An acidic surface is hard to bind because its carboxylates must give up water and find suitable partners in return. This site on the copper-binding protein of Erythrobacter aureus set such a surface beside a polar turn and a hydrophobic patch with exposed backbone, so the binder, an antibody Fv, had to meet charged, polar and nonpolar groups at once.

Target sequence: MTNARRFSPIFVATVTPASIATGTAKNGNDYAKMQGATVQQDGKADKTMTVMAFGDQHAEVADHLIEGQPVDLAVQYDGGSLKVIGLPRAKAA

Starting Fv: VH: EVQLVQSGAEVKKPGSSVKVSCKASGGDTSLKTISWVRQAPGQGLEWMGGYKRVGDTRNYAQKFQGRVTITADESTSTAYMELSSLRSEDTAVYYCARRPPLRYDEGKYNGGVLAYWGQGTLVTVSS VL: DIQMTQSPSSLSASVGDRVTITCRASQSVDSELNWYQQKPGKAPKLLIYDASNLQSGVPSRFSGSGSGTDFTLTISSLQPEDFATYYCQQSYSVIRTFGQGTKLEIK

Modelled complex:
Amino acid sequence: MTNARRFSPIFVATVTPASIATGTAKNGNDYAKMQGATVQQDGKADKTMTVMAFGDQHAEVADHLIEGQPVDLAVQYDGGSLKVIGLPRAKAA
Amino acid sequence: EVQLVQSGAEVKKPGSSVKVSCKASGGDTSLKTISWVRQAPGQGLEWMGGYKRVGDTRNYAQKFQGRVTITADESTSTAYMELSSLRSEDTAVYYCARRPPLRYDEGKYNGGVLAYWGQGTLVTVSS
Amino acid sequence: DIQMTQSPSSLSASVGDRVTITCRASQSVDSELNWYQQKPGKAPKLLIYDASNLQSGVPSRFSGSGSGTDFTLTISSLQPEDFATYYCQQSYSVIRTFGQGTKLEIK
């Protein structure tokens, strides 16, 4: 599944999940699906999109995914939805 | 930065169990995931199993299914691996290991890599 | 479980040589293939992640390539400190697996 489309820019967005569904794919990786999520990015109009977190990315961000509550996530466009890459860069102390 | 410190070496009799601890300190001590890997003397690395806090999920390699139990105590940032029904072939160094925090800001990410390793715990099984 | 097979199992080479180690997966692991170096008595050290990305602090003479089922670790100019055993590891499946290892000896 690695091709030129997997190199879409990664960016930080504020994601507010409307609903969160979880499941397990055939290869054993779990996921969280955030349908109808509000996606906010500086300088851009808000969007309503599906946001997906798979496997280790899901495990990394899971504590932050609460319906109705905004969270900053590193995301990448993937075929009409957003894929979670992880958390934003940690601030230097 | 995170350091993984494991419990000390153990000598066990066949048929008994061992429980090895792995404490995360410094850096990000949350136990979102942890893996256990062993290495018998002169042999290669064997992934035994992993734990994910989300969903309280455990996955074990087929070879160890039914004999290994991985647990975590978030309040002490300590993970445990218990191996039961020990045999002499279970003599090995046991490592805990974890991926780095998955933080991205410039097109890089680390999948399920094992970037941080404990010092290892020798378990000797002998009669 | 996904099986990982490394070739060769052992290798002797001279300082300055170009060394190539291969890893084959029993099914596609996309790019989720990592490489580790282990010296006697020490825990493994991550070298390459996601097939081709060099871990911080790892010398640039190490590189990785491949996708799907076939992967390669290359050391472009072997140094004395590269004497070690090298392992590939797939992280595509929640059941991770390592290759059997390649022992690199310096002639």

Heavy-chain and light-chain residues carry the prefixes H: and L:, target residues carry none, and numbering is sequential along each chain. All structures and outcomes were computed, by modelling each complex and assessing its interface, and none was measured.

The mutant with proline in place of H:Leu102 and histidine in place of H:Gly112, both in CDR-H3, came out behind the starting design in the prediction. The leucine had rested against Asp56, Gln57 and Glu60, with its backbone hydrogen-bonded to Glu60 and Leu87, while the glycine had grazed Asp56. The mutant could not be placed reliably on the target. Proline lacks an amide hydrogen and histidine adds bulk, so either could have disturbed the loop. Neither was kept.

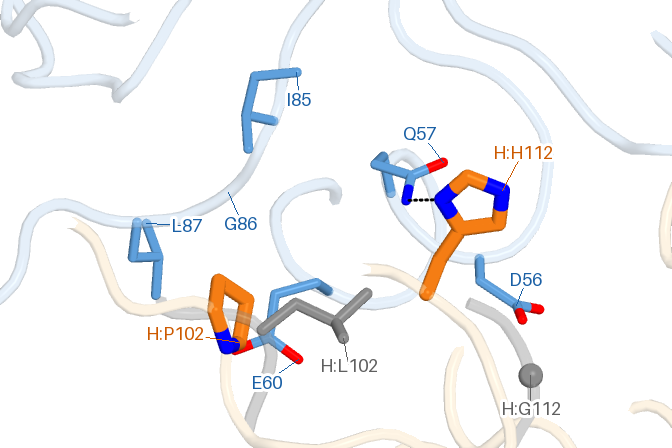
Proline in place of H:Leu102 and histidine in place of H:Gly112, with old side chains gray, new ones orange, and target Asp56, Gln57, Glu60, Ile85, Gly86 and Leu87 blue. These views use one predicted model apiece and draw its polar contacts as dashes; the description keeps to bonds found in a majority of the models.

Phenylalanine in place of H:Tyr104 (CDR-H3), together with asparagine in place of L:Ser93 (CDR-L3), came out ahead, and both were carried forward. The ring still lay against Ile10 and Ala74, and its backbone now hydrogen-bonded to that of Arg89 as well as Leu87. The asparagine, like the serine, only brushed Asn27. Nearby, H:Arg103 traded a hydrogen bond to Pro88 for a salt bridge with Glu60, and L:Val94 traded contact with Asn29 for a backbone bond to Asn27. Neither substitution could be credited alone.

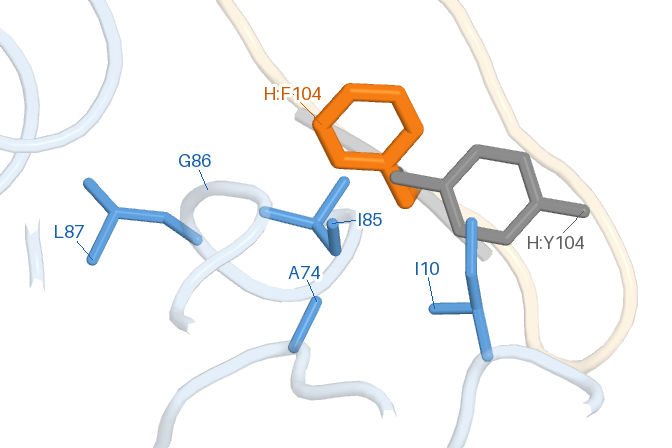
Phenylalanine in place of H:Tyr104, with target Ile10, Ala74, Ile85, Gly86 and Leu87.

With valine in place of H:Arg103 and proline in place of H:Glu106, the prediction fell behind the best design so far. Valine kept the arginine's contact with Arg89 but lost Leu87 and the Glu60 salt bridge. Position H:106 had no lasting contact before or after, so any effect of proline probably arose through the shape of CDR-H3.

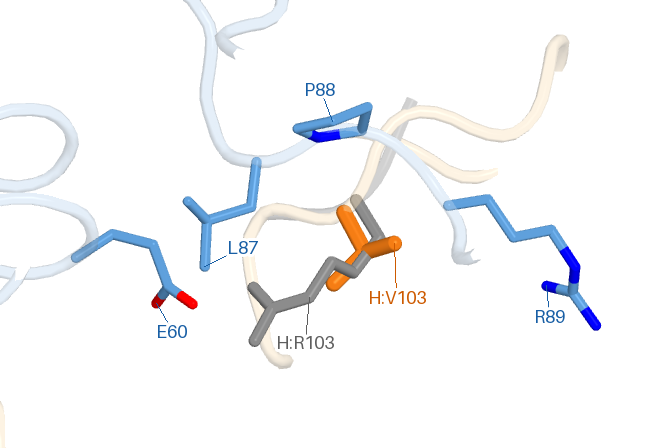
Valine in place of H:Arg103, with target Glu60, Leu87, Pro88 and Arg89.

Lysine in place of H:Thr57, in CDR-H2, came out ahead and was retained. Threonine had scarcely reached Asp30, whereas lysine lay against it, formed a salt bridge with it and hydrogen-bonded to Thr24. Added length and complementary charge plausibly explained the gain, which came even though H:Arg103 lost its bridge to Glu60.

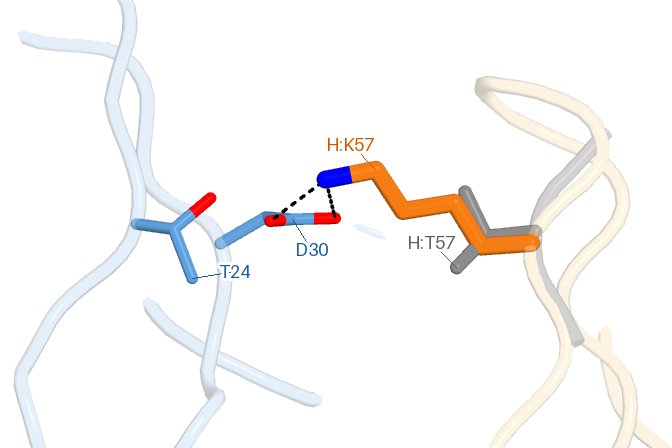
Lysine in place of H:Thr57, with target Thr24 and Asp30.

Glycine in place of H:Arg99, in CDR-H3, left the mutant far behind in the prediction. The arginine had lain across Asp56 and Glu60 on the target's helix, forming salt bridges with both. Modelling gave no dependable arrangement for the mutant, but removing the side chain presumably deprived these acids of a central partner.

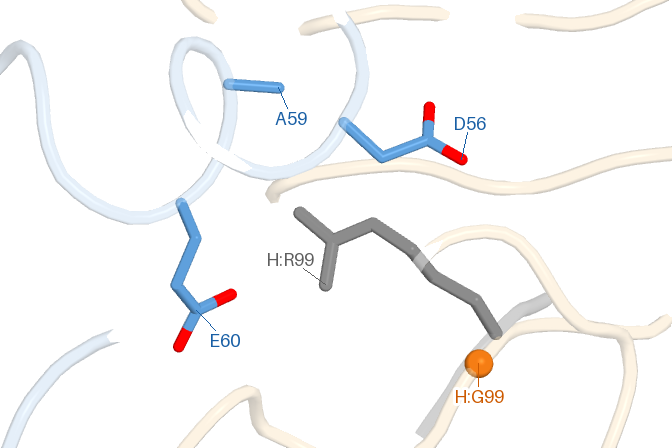
Glycine in place of H:Arg99, with target Asp56, Ala59 and Glu60.

Tyrosine in place of H:Phe104, a reversion, came out about level, and phenylalanine stayed. Tyrosine preserved the contacts with Ile10 and Ala74 and the backbone bond to Leu87, and also touched Phe11, Pro88 and Arg89. The hydroxyl thus seemed to matter little in this background.

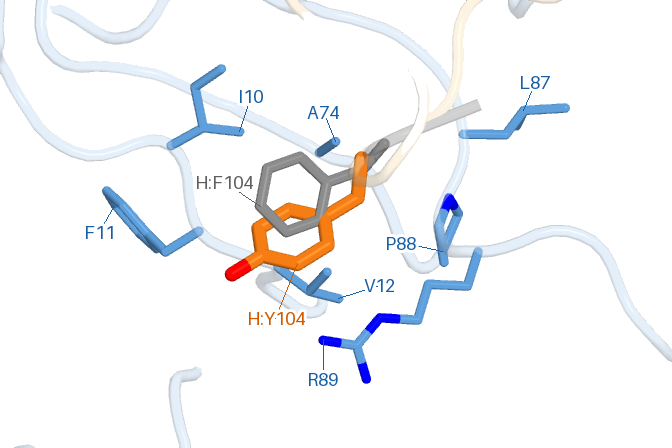
Tyrosine in place of H:Phe104, with target Ile10, Phe11, Ala74, Leu87, Pro88 and Arg89.

The prediction was essentially unchanged by phenylalanine in place of H:Lys108, which was not adopted. This CDR-H3 lysine had only skimmed Ile10, and the ring settled against it. Although that pairing was chemically compatible, fuller hydrophobic contact here brought no evident advantage.

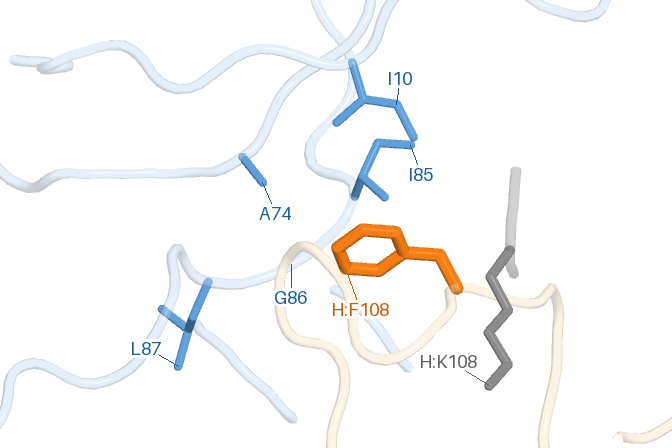
Phenylalanine in place of H:Lys108, with the earlier binder overlaid on the new pose beside target Ile10, Ala74, Ile85, Gly86 and Leu87.

Alanine in place of L:Asn93 came out ahead and became part of the best design so far. Asparagine had by then come to rest against Asn27, whereas alanine made only glancing contact with Asn27 and Asn29. A small side chain may have fitted more easily beside this turn, but the contacts did not explain the improvement.

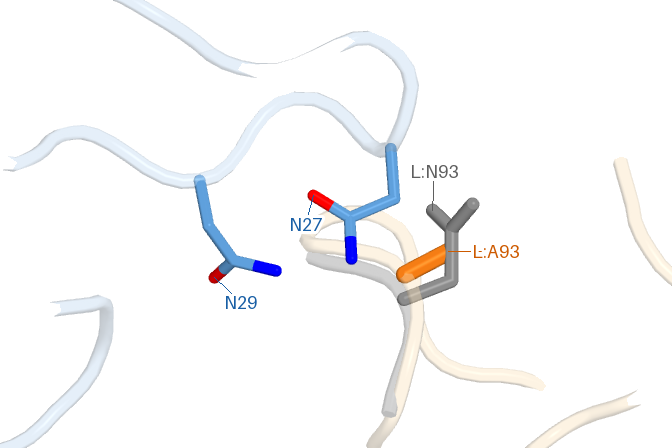
Alanine in place of L:Asn93, with target Asn27 and Asn29.

A mutant carrying arginine in place of H:Gly55, in CDR-H2, came out behind. Glycine had made no persistent contact, and arginine formed a salt bridge with Asp30, but H:Lys52 switched its own bridge from Asp30 to Asp56. With H:Lys52 and H:Lys57 already serving Asp30, another cation may merely have competed with them. The loop may also have needed glycine's flexibility.

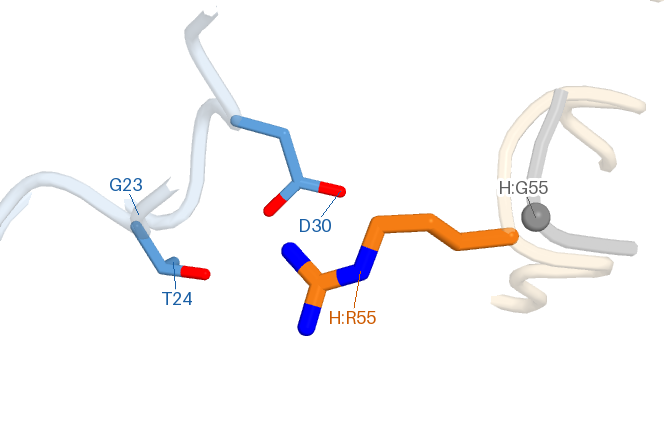
Arginine in place of H:Gly55, with target Gly23, Thr24 and Asp30.

Isoleucine in place of H:Gly107 finished far behind in the prediction. Glycine had just reached Ile10, while isoleucine pressed against Ile10 and Ile85, and H:Phe104 gained contact with Phe11. These additions did not account for the loss. CDR-H3 may have required a backbone geometry here that a β-branched residue adopts poorly.

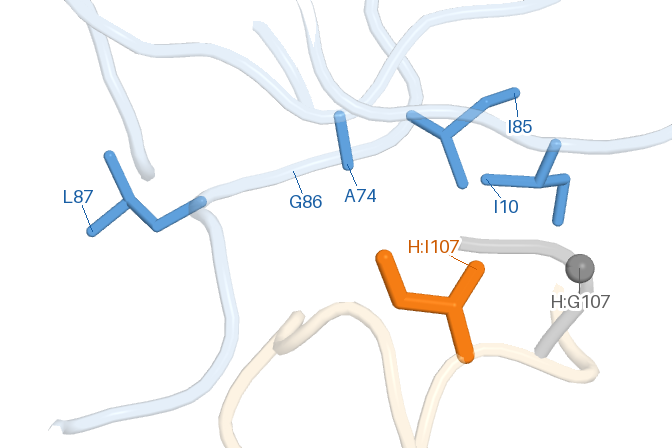
Isoleucine in place of H:Gly107, with the earlier binder overlaid on the new pose beside target Ile10, Ala74, Ile85, Gly86 and Leu87.

With lysine in place of H:Arg99, the mutant came out far behind. Lysine still touched Asp56 but reproduced neither the salt bridges to Asp56 and Glu60 nor the hydrogen bond to the Asp56 backbone, and H:Leu102 lost contact with Asp56. Positive charge alone was apparently insufficient, probably because a broad guanidinium group can span acids that a compact ammonium group cannot.

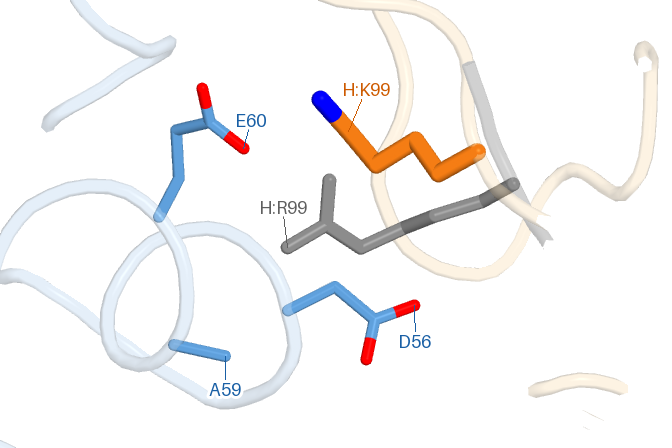
Lysine in place of H:Arg99, with target Asp56, Ala59 and Glu60.

Combining arginine in place of H:Gly55 with tyrosine in place of H:Phe104 put the mutant behind the best design so far. The arginine touched Thr22 and paired with Asp30, and H:Lys52 again moved to Asp56. Phenylalanine had been lying against Ala74, Ile85 and Gly86; tyrosine met Ile10 and Pro88 instead, keeping the backbone bond to Leu87 but not that to Arg89. The outcome resembled that of the arginine alone, suggesting that tyrosine offered no rescue.

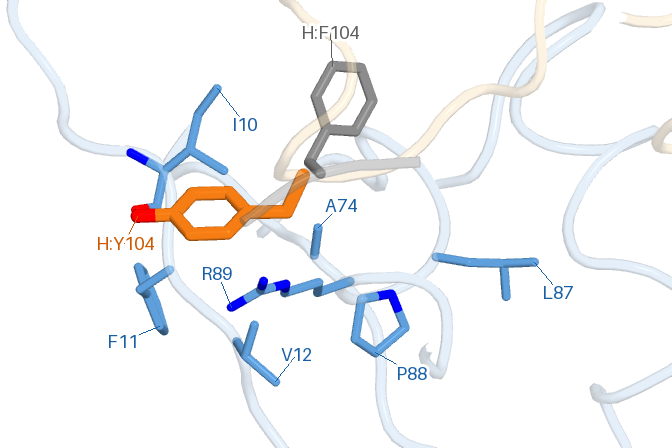
Tyrosine in place of H:Phe104, with target Ile10, Phe11, Val12, Ala74, Leu87, Pro88 and Arg89.

Phenylalanine in place of H:Leu102 came out far behind in the prediction. Leucine had contacted Asp56, Gln57 and Glu60 while bonding to the Leu87 backbone. The ring lay instead against Ala74, Ile85 and Gly86. Both H:102 and H:Phe104 lost their backbone bonds to Leu87, and H:Lys32 in CDR-H1 lost its salt bridge with Glu60. The larger side chain appeared to have pulled the loop out of register.

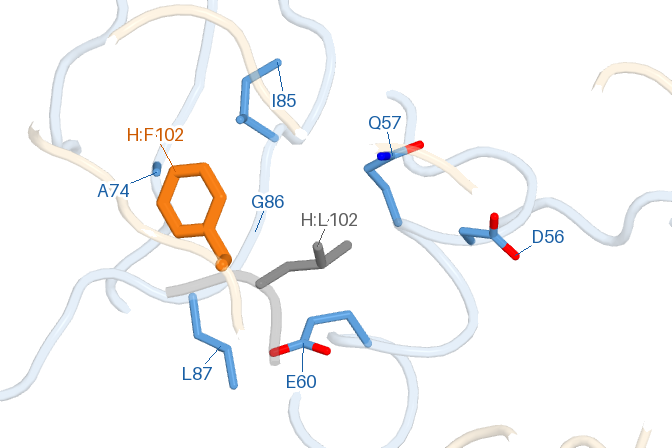
Phenylalanine in place of H:Leu102, with target Asp56, Gln57, Glu60, Ala74, Ile85, Gly86 and Leu87.

Arginine in place of H:Gly55, paired with glycine in place of H:Val113, fell far behind. The arginine engaged Asp30 and the Gly23 backbone, H:Lys52 left Asp30 for Asn29 and Asp56, and H:Arg99 no longer lay closely against Glu60. Neither residue at H:113 held any steady contact with the target. Because the arginine alone had cost less, the valine may have supported CDR-H3 from within the antibody.

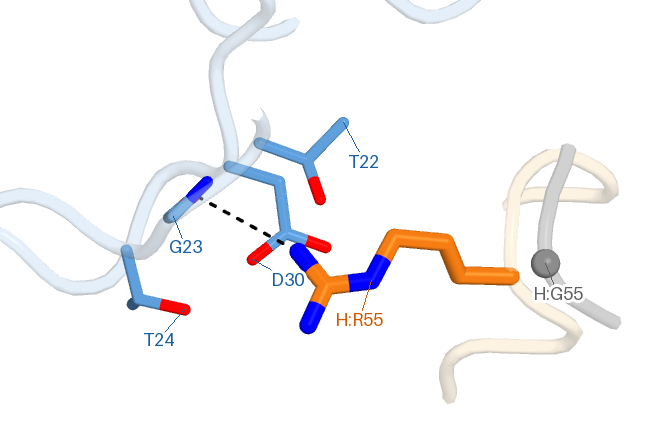
Arginine in place of H:Gly55, with target Thr22, Gly23, Thr24 and Asp30.

For valine in place of H:Arg99, the prediction was far behind the best design so far. The short, nonpolar side chain made no sustained contact with the target, forfeiting the interactions with Asp56 and Glu60. Together with the glycine and lysine mutants, this pointed to a need for arginine's reach, charge and hydrogen-bonding geometry in combination.

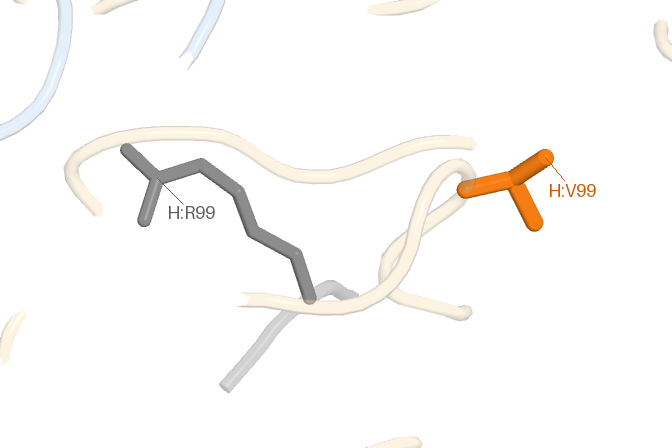
Valine in place of H:Arg99, with the earlier binder overlaid on the new pose and no target residue near enough to draw.

Glutamate in place of H:Lys52, in CDR-H2, came out far behind. Lysine had touched Ala59 and formed a salt bridge with Asp30, whereas glutamate brought a negative charge close to Asp30 and Asp56. Exchanging attraction for repulsion was the likely cause, and a new hydrogen bond from H:Lys57 to the Gly28 backbone did not make up for it.

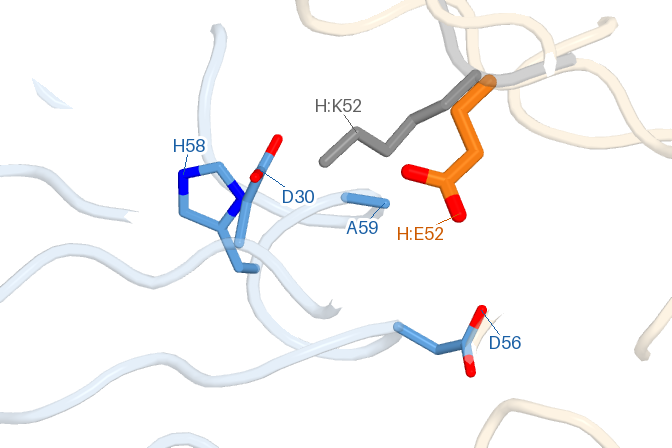
Glutamate in place of H:Lys52, with target Asp30, Asp56, His58 and Ala59.

The best design overall carried lysine in place of H:Thr57, phenylalanine in place of H:Tyr104 and alanine in place of L:Ser93. It came out far ahead of the starting design in the prediction, and its interface was modelled with moderate confidence.

Final Fv: VH: EVQLVQSGAEVKKPGSSVKVSCKASGGDTSLKTISWVRQAPGQGLEWMGGYKRVGDKRNYAQKFQGRVTITADESTSTAYMELSSLRSEDTAVYYCARRPPLRFDEGKYNGGVLAYWGQGTLVTVSS VL: DIQMTQSPSSLSASVGDRVTITCRASQSVDSELNWYQQKPGKAPKLLIYDASNLQSGVPSRFSGSGSGTDFTLTISSLQPEDFATYYCQQSYAVIRTFGQGTKLEIK

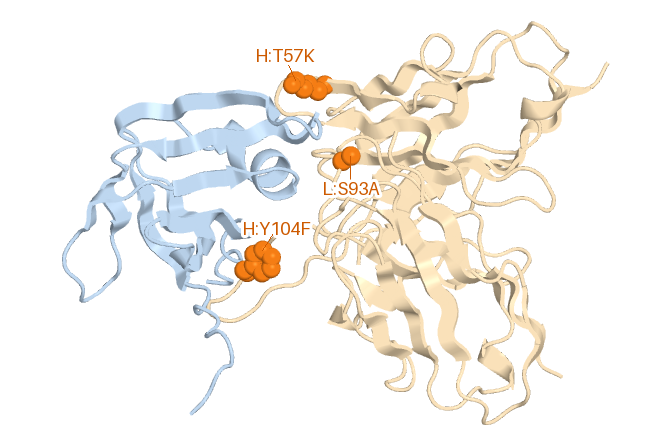
The final complex, with the target pale blue, the binder pale orange, and side chains that differ from the start as orange spheres.

Overall, the predictions favored precisely placed cations against the target's acids: arginine at H:99 spanning Asp56 and Glu60, and lysines at H:52 and H:57 meeting Asp30. Salt bridges from H:Lys32 to Glu60, H:Arg53 to Asp63, L:Arg96 to Asp56 and H:Asp105 to Arg89 completed the network, although those positions were not varied. In CDR-H3 the predictions favored leucine at H:102 and accepted either phenylalanine or tyrosine at H:104, with both positions bonded to the Leu87 backbone. Beside Asn27, they preferred alanine to asparagine at L:93. They disfavored an acid at H:52, an extra arginine at H:55, an aromatic ring at H:102, isoleucine in place of H:Gly107, every replacement tried for H:Arg99 and, less certainly, the loss of H:Val113.